The target is Gp225.

Target sequence: MPTRSSIENSNSRLLISEILRKVSNAKTKKEKVDLLRKYNSTALRQLLIINFDDSIVSMLPEGDVPYTPNDAPVGTDHTRLEQEYRGLYRFFKGGQDTLPNMKRESMFVQLLEGLSAEEAELLCLCKDGKLSDKYKRITKTVVSEAFPSIEWGGRS

Starting minibinder sequence: SEAEEYAERARAMTDEELADAIGEHWFEMRGALKKGKPLPPEQLQLAKELVRRFGKNTELARQL

Predicted complex (target, then binder):
């Protein structure tokens, strides 16, 4: 008989961008909170902290990042934020401030080019606090309700 | 002791291994420390080793 663990494993394979699309498309705040909790992961929470915490200061140049999007079909020859999130702290003030700026920029470009095009775009949006430009009606209030353990501020 | 074991493991890590372990917890660790919340023992020893290697004069060092 099929088990609930095979269904849960399928759900855990969604890209963060696919999760946030589901959250954005949900009609009510309650549905958005429930979806965030359902798909909770460290990578998801880090992206939301990066986007919504006003105390986070990027060590990367402002604006568009020149990179070549990975055009591999989703689920094939790309990495995922779920696999790469442990390196994100290096791009923000207080993380690895002694890293030369040119190396930090190269590392960020390499990360973007390895991710699926959707997750690379998502990371670029979050870096600049612009998640809502593509993922409408996902707010700090919704995130705070979904993840009350997140402490805002003090990250710079 | 448990704290000594965690400290020994952190000291034995390469810079890359330590960075990965820190990167797992960084954003939430920083928020918790700002609010004065205690860190779990393993996270505390990872943070102390990071400060020892790289960051004695950082905000993280001051919070520990």
């Amino acid at each position: 008989m099929p088990t609930r663990s095979s269904i849960e494993n399928s759900n855990s394979r969604l890209l963060i961008s696919e999760i946030l699309r589901k959250v954005s498309n949900a009609k009510t705040k309650k549905e958005k909170v429930d979806l965030l909790r359902k798909y909770n992961s460290t990578a998801l929470r880090q992206l939301l902290i990066i986007n919504f915490d006003d105390s986070i200061v990027s060590m990367l140049p402002e604006g568009d990042v020149p990179y070549t999007p990975n055009d591999a079909p989703v689920g094939t020859d790309h990495t995922r934020l779920e696999q790469e999130y442990r390196g994100l702290y290096r791009f923000f003030k207080g993380g690895q401030d002694t890293l030369p700026n040119m190396k930090r920029e190269s590392m960020f470009v390499q990360l973007l080019e390895g991710l699926s095009a959707e997750e690379a775009e998502l990371l670029c949006l979050c870096k600049d606090g612009k998640l809502s430009d593509k993922y409408k009606r996902i707010t700090k209030t919704v995130v705070s309700e979904a993840f009350p353990s997140i402490e805002w501020g003090g990250r710079s | 002791s448990e704290a000594e074991e965690y400290a020994e493991r952190a000291r034995a890590m390469t810079d890359e291994e330590l960075a990965d372990a820190i990167g797992e917890h960084w954003f939430e660790m920083r928020g918790a420390l700002k609010k004065g919340k205690p860190l779990p023992p393993e996270q505390l020893q990872l943070a102390k080793e990071l400060v020892r290697r790289f960051g004695k004069n950082t905000e993280l060092a001051r919070q520990l």

Every structure and binding outcome here is a computed prediction, not a laboratory measurement.

## Mutant 1: G31->K

Q: Is the G31->K mutant a better binder than the starting design?

A: No, they are predicted to be on par. On the binder's second helix, G31 only grazes the target, whereas lysine rests against target E151 and G153. Binder F27 and R30 lose hydrogen bonds to target R155 and G154, while R30 gains bonds to target S55. Gains and losses may cancel, and the starting sequence remains the working design.

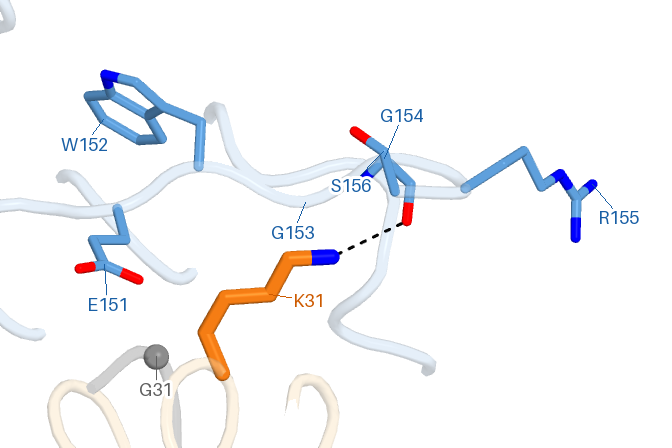
G31->K beside target E151 through S156, with the old side chain gray, the new one orange and target residues blue. In every panel, a dashed line is a polar contact in that particular model; the description keeps to bonds found in a majority of the models.

## Mutant 2: G23->E + R30->W + K35->Y

Q: How does G23->E + R30->W + K35->Y affect the binder?

A: It is predicted to fall far short of the working design and is dropped. Originally, these second-helix residues all meet the target: the G23 backbone hydrogen-bonds to Q46, R30 bonds to the G154 backbone, and K35 lies against E151. The mutant cannot be placed reliably, so no single substitution can be blamed.

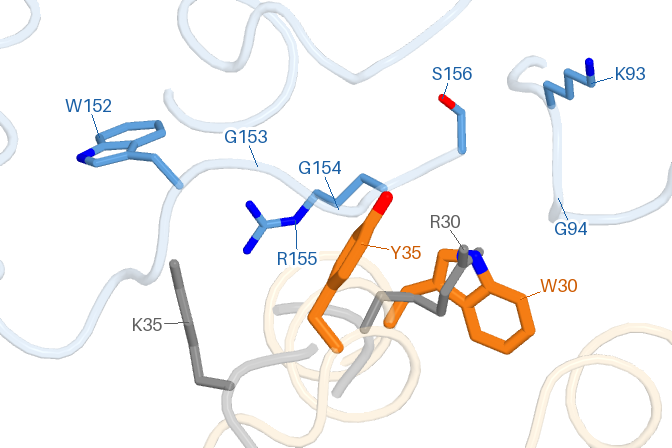
R30->W and K35->Y near target K93, G94 and W152 through S156.

## Mutant 3: Q63->V

Q: Would you expect Q63->V to help the binder engage the target?

A: No, predicted engagement seems unaffected. Q63, on the binder's fourth helix, merely brushes target G154, and valine makes no lasting contact. There appears to be little to lose here, and Q63 stays.

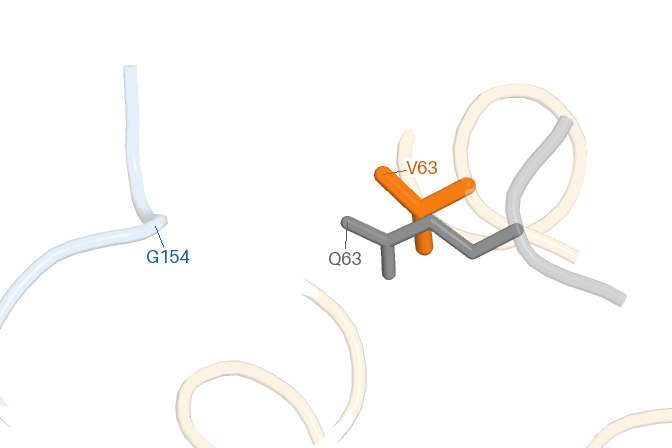
Q63->V with target G154.

## Mutant 4: A19->L

Q: Imagine changing only A19->L. How would affinity compare?

A: Predicted affinity is higher. On the binder's second helix, A19 skims target R86, Y89 and R90, while L19 hydrogen-bonds to Y89 through its backbone. A leucine side chain cannot make that bond, so it may help by adjusting how the helix sits. This mutant becomes the working design.

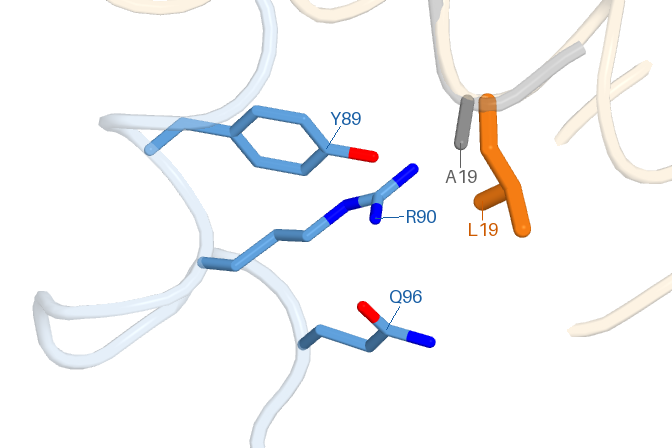
A19->L near target Y89, R90 and Q96.

## Mutant 5: D20->S

Q: Does D20->S make a better binder than the working design?

A: No, the two are modelled as about equal. Binder D20 rests against target R86, which the shorter, neutral serine hardly reaches. Although an acid beside an arginine looks attractive, this contact seems to contribute little. D20 is retained.

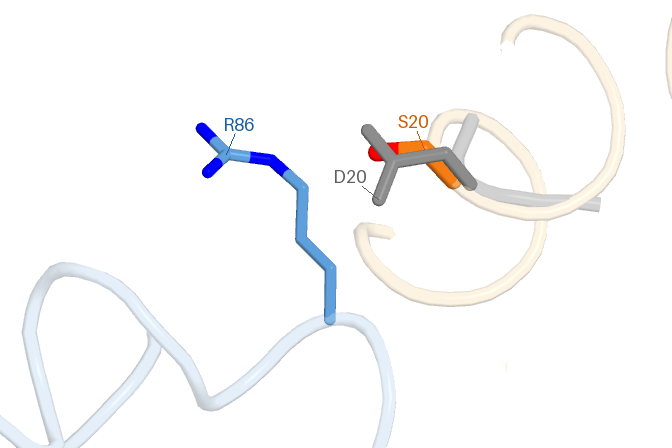
D20->S with target R86.

## Mutant 6: R30->P

Q: How does R30->P compare with the working design?

A: It is predicted to underperform, so R30 stays. Both binder residues lie against target R155, so the contacts do not explain the drop. Proline lacks the backbone NH that a helix uses for hydrogen bonding, and it may strain the second helix.

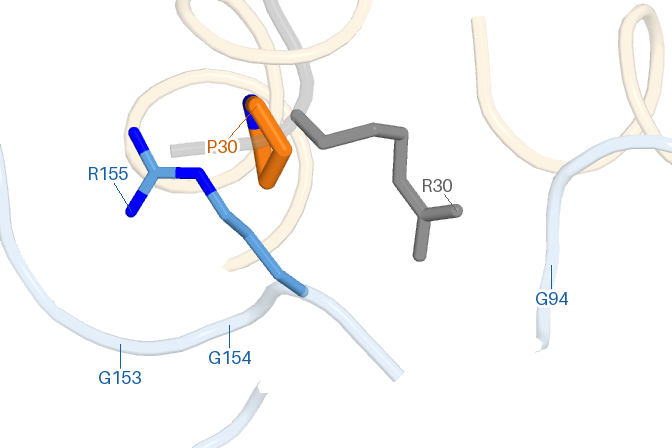
R30->P near target G94, G153, G154 and R155.

## Mutant 7: K37->V

Q: Should K37->V help the binder engage?

A: No, modelled engagement is about the same. K37, in a binder loop, forms a salt bridge with target E151. Valine still touches E151 but cannot pair with its charge, suggesting that this bridge is dispensable. The working design keeps K37.

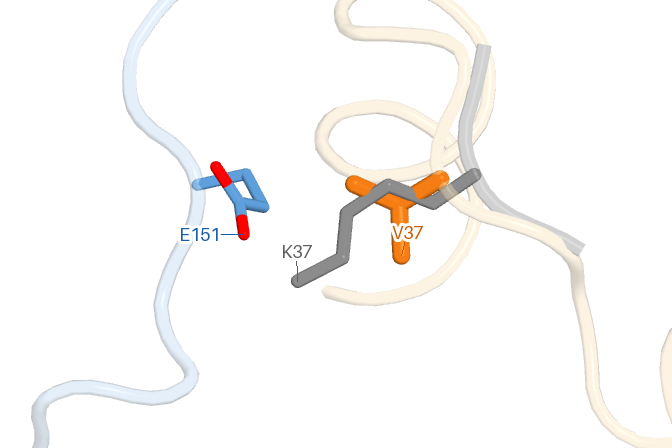
K37->V with target E151.

## Mutant 8: F27->W

Q: If the only difference is F27->W, what happens to affinity?

A: Computed affinity is lower, and F27 stays. From the binder's second helix, F27 nestles into a largely hydrophobic pocket of target Q46, I49, I50, I56, L88, Y89 and F92. Tryptophan keeps most of these neighbors but loses L88, and the salt bridge from binder E28 to target R45 disappears, as does binder L19's bond to Y89. The larger ring probably fits less well and shifts the helix.

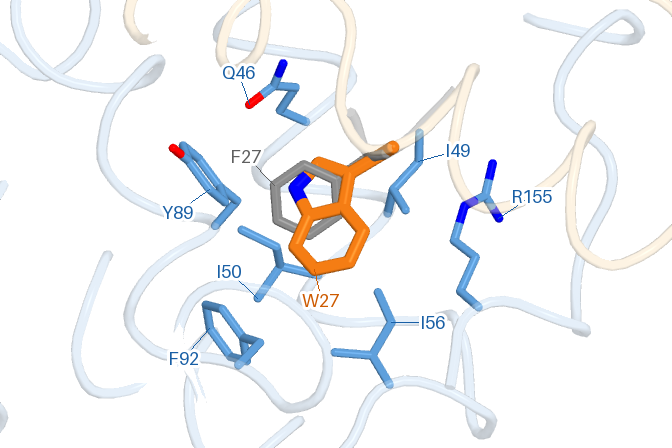
F27->W among target Q46, I49, I50, I56, Y89 and F92.

## Mutant 9: W26->I + F27->N + K34->Y

Q: Is W26->I + F27->N + K34->Y a better binder?

A: No, it is predicted to be far poorer and is set aside. In the working design, W26 lies against target Y89, G94 and G95, F27 fills the pocket, and K34 meets target G154. The mutant has no dependable bound arrangement. Polar asparagine in a hydrophobic pocket is a plausible cause, but its effect is not isolated.

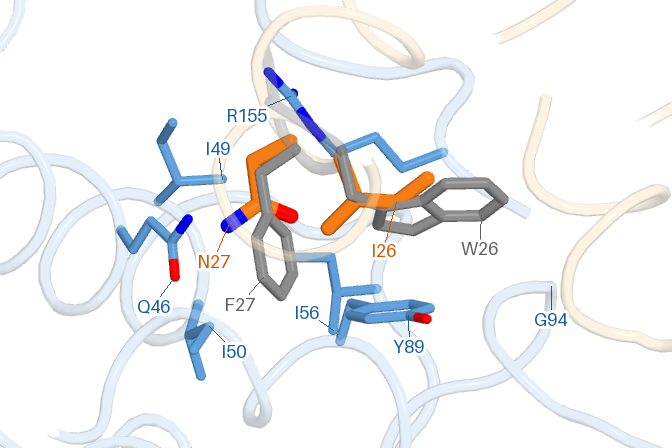
F27->N and W26->I, overlaid on the earlier design's pose, near target I49, I50, I56, Y89 and G94.

## Mutant 10: L18->F + W26->Y + K34->H

Q: What does L18->F + W26->Y + K34->H do to the binder?

A: It is predicted to outperform the working design. Binder Y26 still leans on target Y89 and G95 and adds hydrogen bonds to the G94 and G95 backbone. Tyrosine's ring and hydroxyl plausibly suit this glycine loop, whose backbone is easy to reach. Binder H34 touches target G153 as well as G154, while position 18 has no persistent target contact before or after. Binder L19's bond to Y89 is lost, so it seems inessential. The credit cannot be divided, and all three substitutions join L19 in the working design.

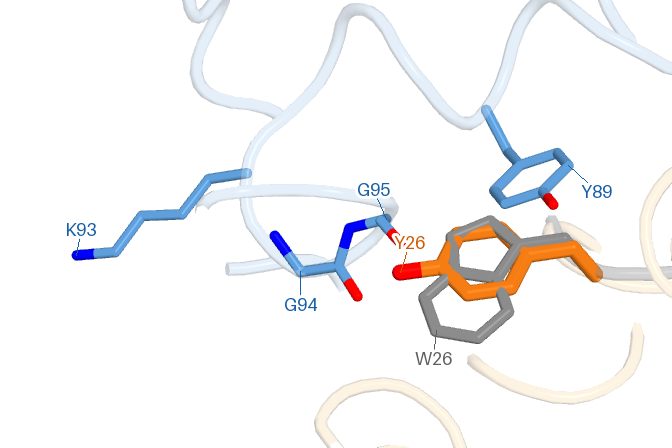
W26->Y beside target Y89, K93, G94 and G95.

## Mutant 11: E24->R + F27->L + H34->N

Q: Would you expect E24->R + F27->L + H34->N to aid engagement?

A: No, it is predicted to hinder engagement severely and is discarded. Binder E24 hydrogen-bonds to target T42 and Y85 and forms a salt bridge with R86, while binder F27 occupies the pocket and H34 lies along target G153 and G154. Arginine might repel R86, and the smaller side chains might leave gaps, but without a reliable placement these remain guesses.

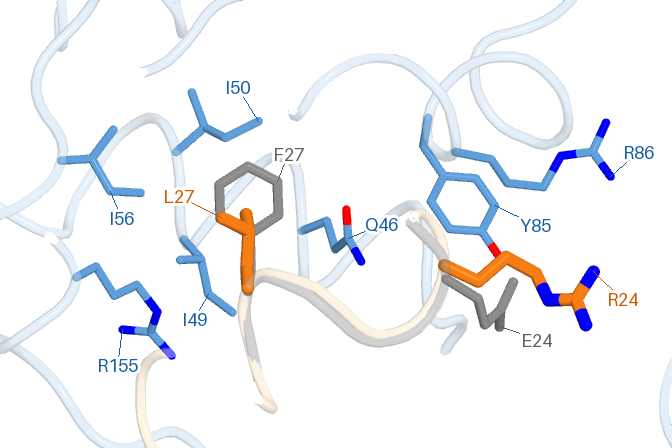
F27->L and E24->R near target Q46, I49, I50, Y85 and R86.

## Mutant 12: E28->R

Q: Picture the working design with just E28->R. How does affinity compare?

A: Predicted affinity is much lower. E28, on the binder's second helix, forms a salt bridge with target R45. Arginine loses that bridge and only grazes target S149 and R155. Reversing the charge probably turns attraction into repulsion on this basic surface, and E28 stays.

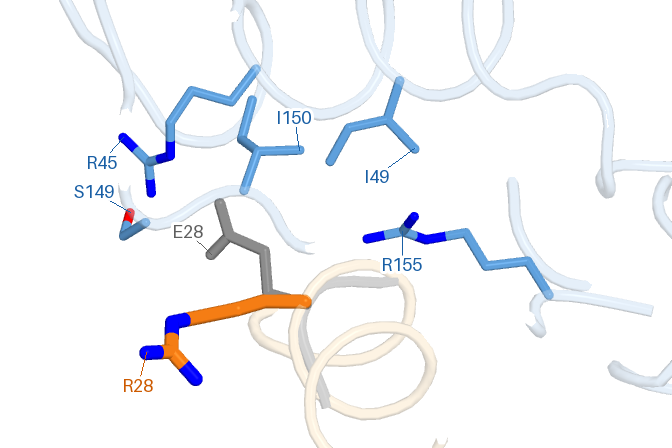
E28->R near target R45, I49, S149, I150 and R155.

## Mutant 13: D20->Y + F27->M + E59->N

Q: Does D20->Y + F27->M + E59->N give a better binder?

A: No, the prediction puts it level with the working design, which is unchanged. Binder M27 occupies the pocket but misses target L88 and F92. Binder Y20 adds a hydrogen bond to target R86. On the fourth helix, N59 removes a negative charge near target D97 and bonds to the target S156 backbone. These gains may offset a looser fit, or flexible methionine may simply be tolerated.

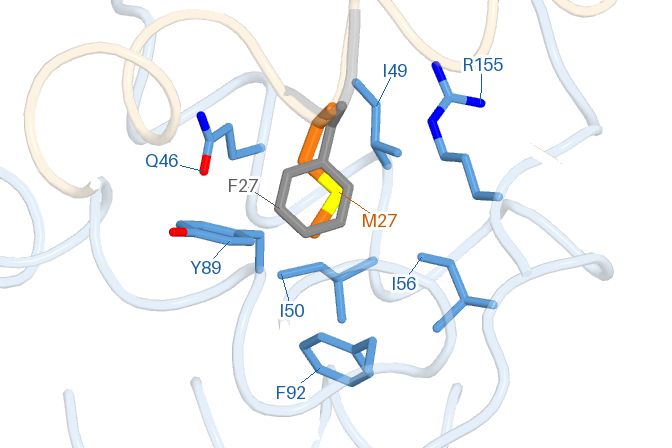
F27->M among target Q46, I49, I50, I56, Y89 and F92.

## Mutant 14: Y26->R + K35->S + Q63->K

Q: How does Y26->R + K35->S + Q63->K fare?

A: It is predicted to underperform by a wide margin and is not kept. Binder R26 still reaches target Y89 and G94 but loses G95. Binder S35 gains a hydrogen bond to target E151, while K63 gives up the contact Q63 now makes with target G94. A weaker hold on that glycine loop may be responsible, though the substitutions are not separated.

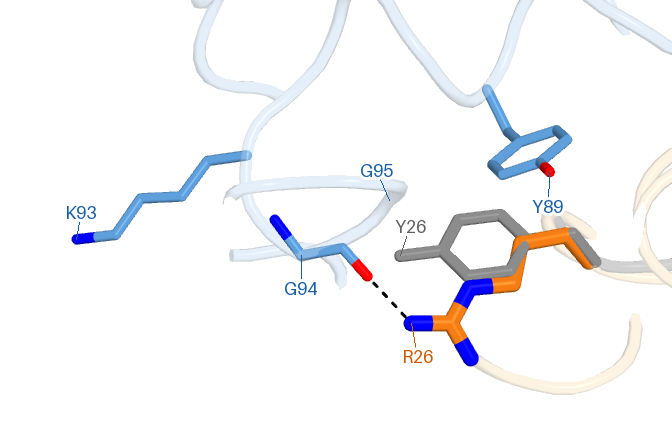
Y26->R beside target Y89, K93, G94 and G95.

## Mutant 15: K35->R

Q: Is K35->R likely to help the binder engage?

A: No, computed engagement hardly changes, and K35 stays. Arginine trades contact with target E151 for hydrogen bonds to the target W152 and G154 backbone. It also brings its positive charge near target R155, and binder K37 loses its bridge to E151, so the effects may balance.

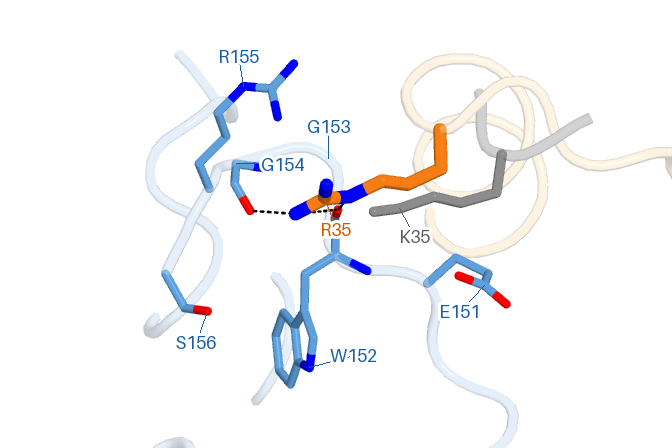
K35->R beside target E151 through S156.

## Mutant 16: R30->E

Q: Suppose R30->E is the sole substitution. Where does affinity land?

A: Modelled affinity is lower, so R30 remains. Glutamate gains a salt bridge with target R155 but loses arginine's hydrogen bond to the target G154 backbone. Binder E24 also loses its backbone bond to target Q46. The new charge pair apparently does not repay what is given up.

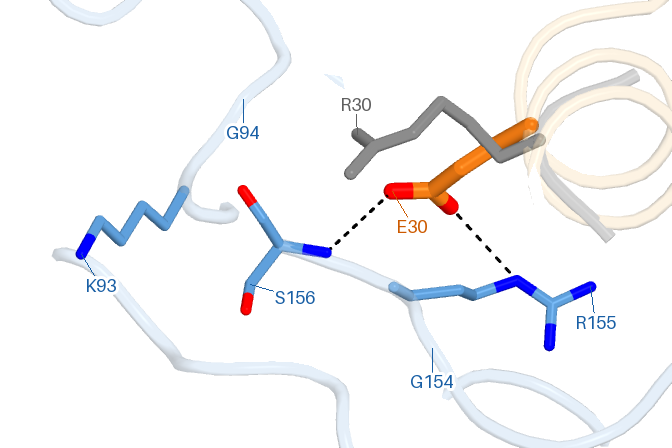
R30->E near target K93, G94, G154, R155 and S156.

## Mutant 17: F27->L

Q: Is the F27->L mutant a better binder than the working design?

A: No, it is predicted to be poorer, and F27 is kept. Leucine still meets target Q46, I49 and I50 but no longer I56, L88, Y89 or F92. Being hydrophobic seems insufficient without the reach to fill this pocket.

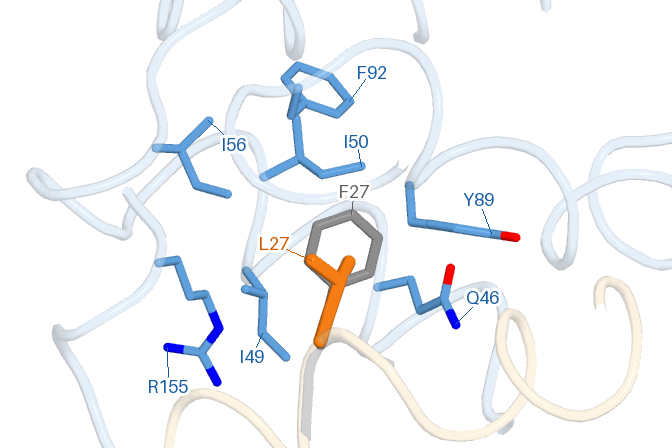
F27->L among target Q46, I49, I50, I56, Y89 and F92.

## What Gp225 wants from a binder

The best design carries L18->F + A19->L + W26->Y + K34->H and is predicted to bind far better than the start.

Final sequence: SEAEEYAERARAMTDEEFLDAIGEHYFEMRGALHKGKPLPPEQLQLAKELVRRFGKNTELARQL

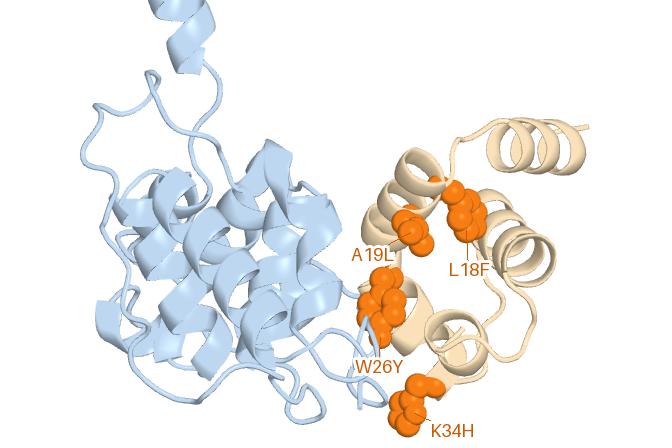
The final complex, with the target pale blue, the binder pale orange and side chains that differ from the start as orange spheres.

The predictions favor an interface carried by the binder's second helix. At its center, phenylalanine at 27 fills the target's hydrophobic pocket, with methionine on par only alongside other substitutions. Glutamate at 28 pairs with target R45, and glutamate at 24 pairs with target R86, though position 24 is never changed alone. Tyrosine at 26 and arginine at 30 offer hydrogen bonds to the backbone of the target's glycine-rich loops. Leucine is favored over alanine at 19, while F18, Y26 and H34 are supported as a group.

The predictions disfavor arginine at 28, leucine or tryptophan at 27, and proline or glutamate at 30. Binder positions 20, 31, 35, 37 and 63 tolerate the single substitutions tried, with no clear gain.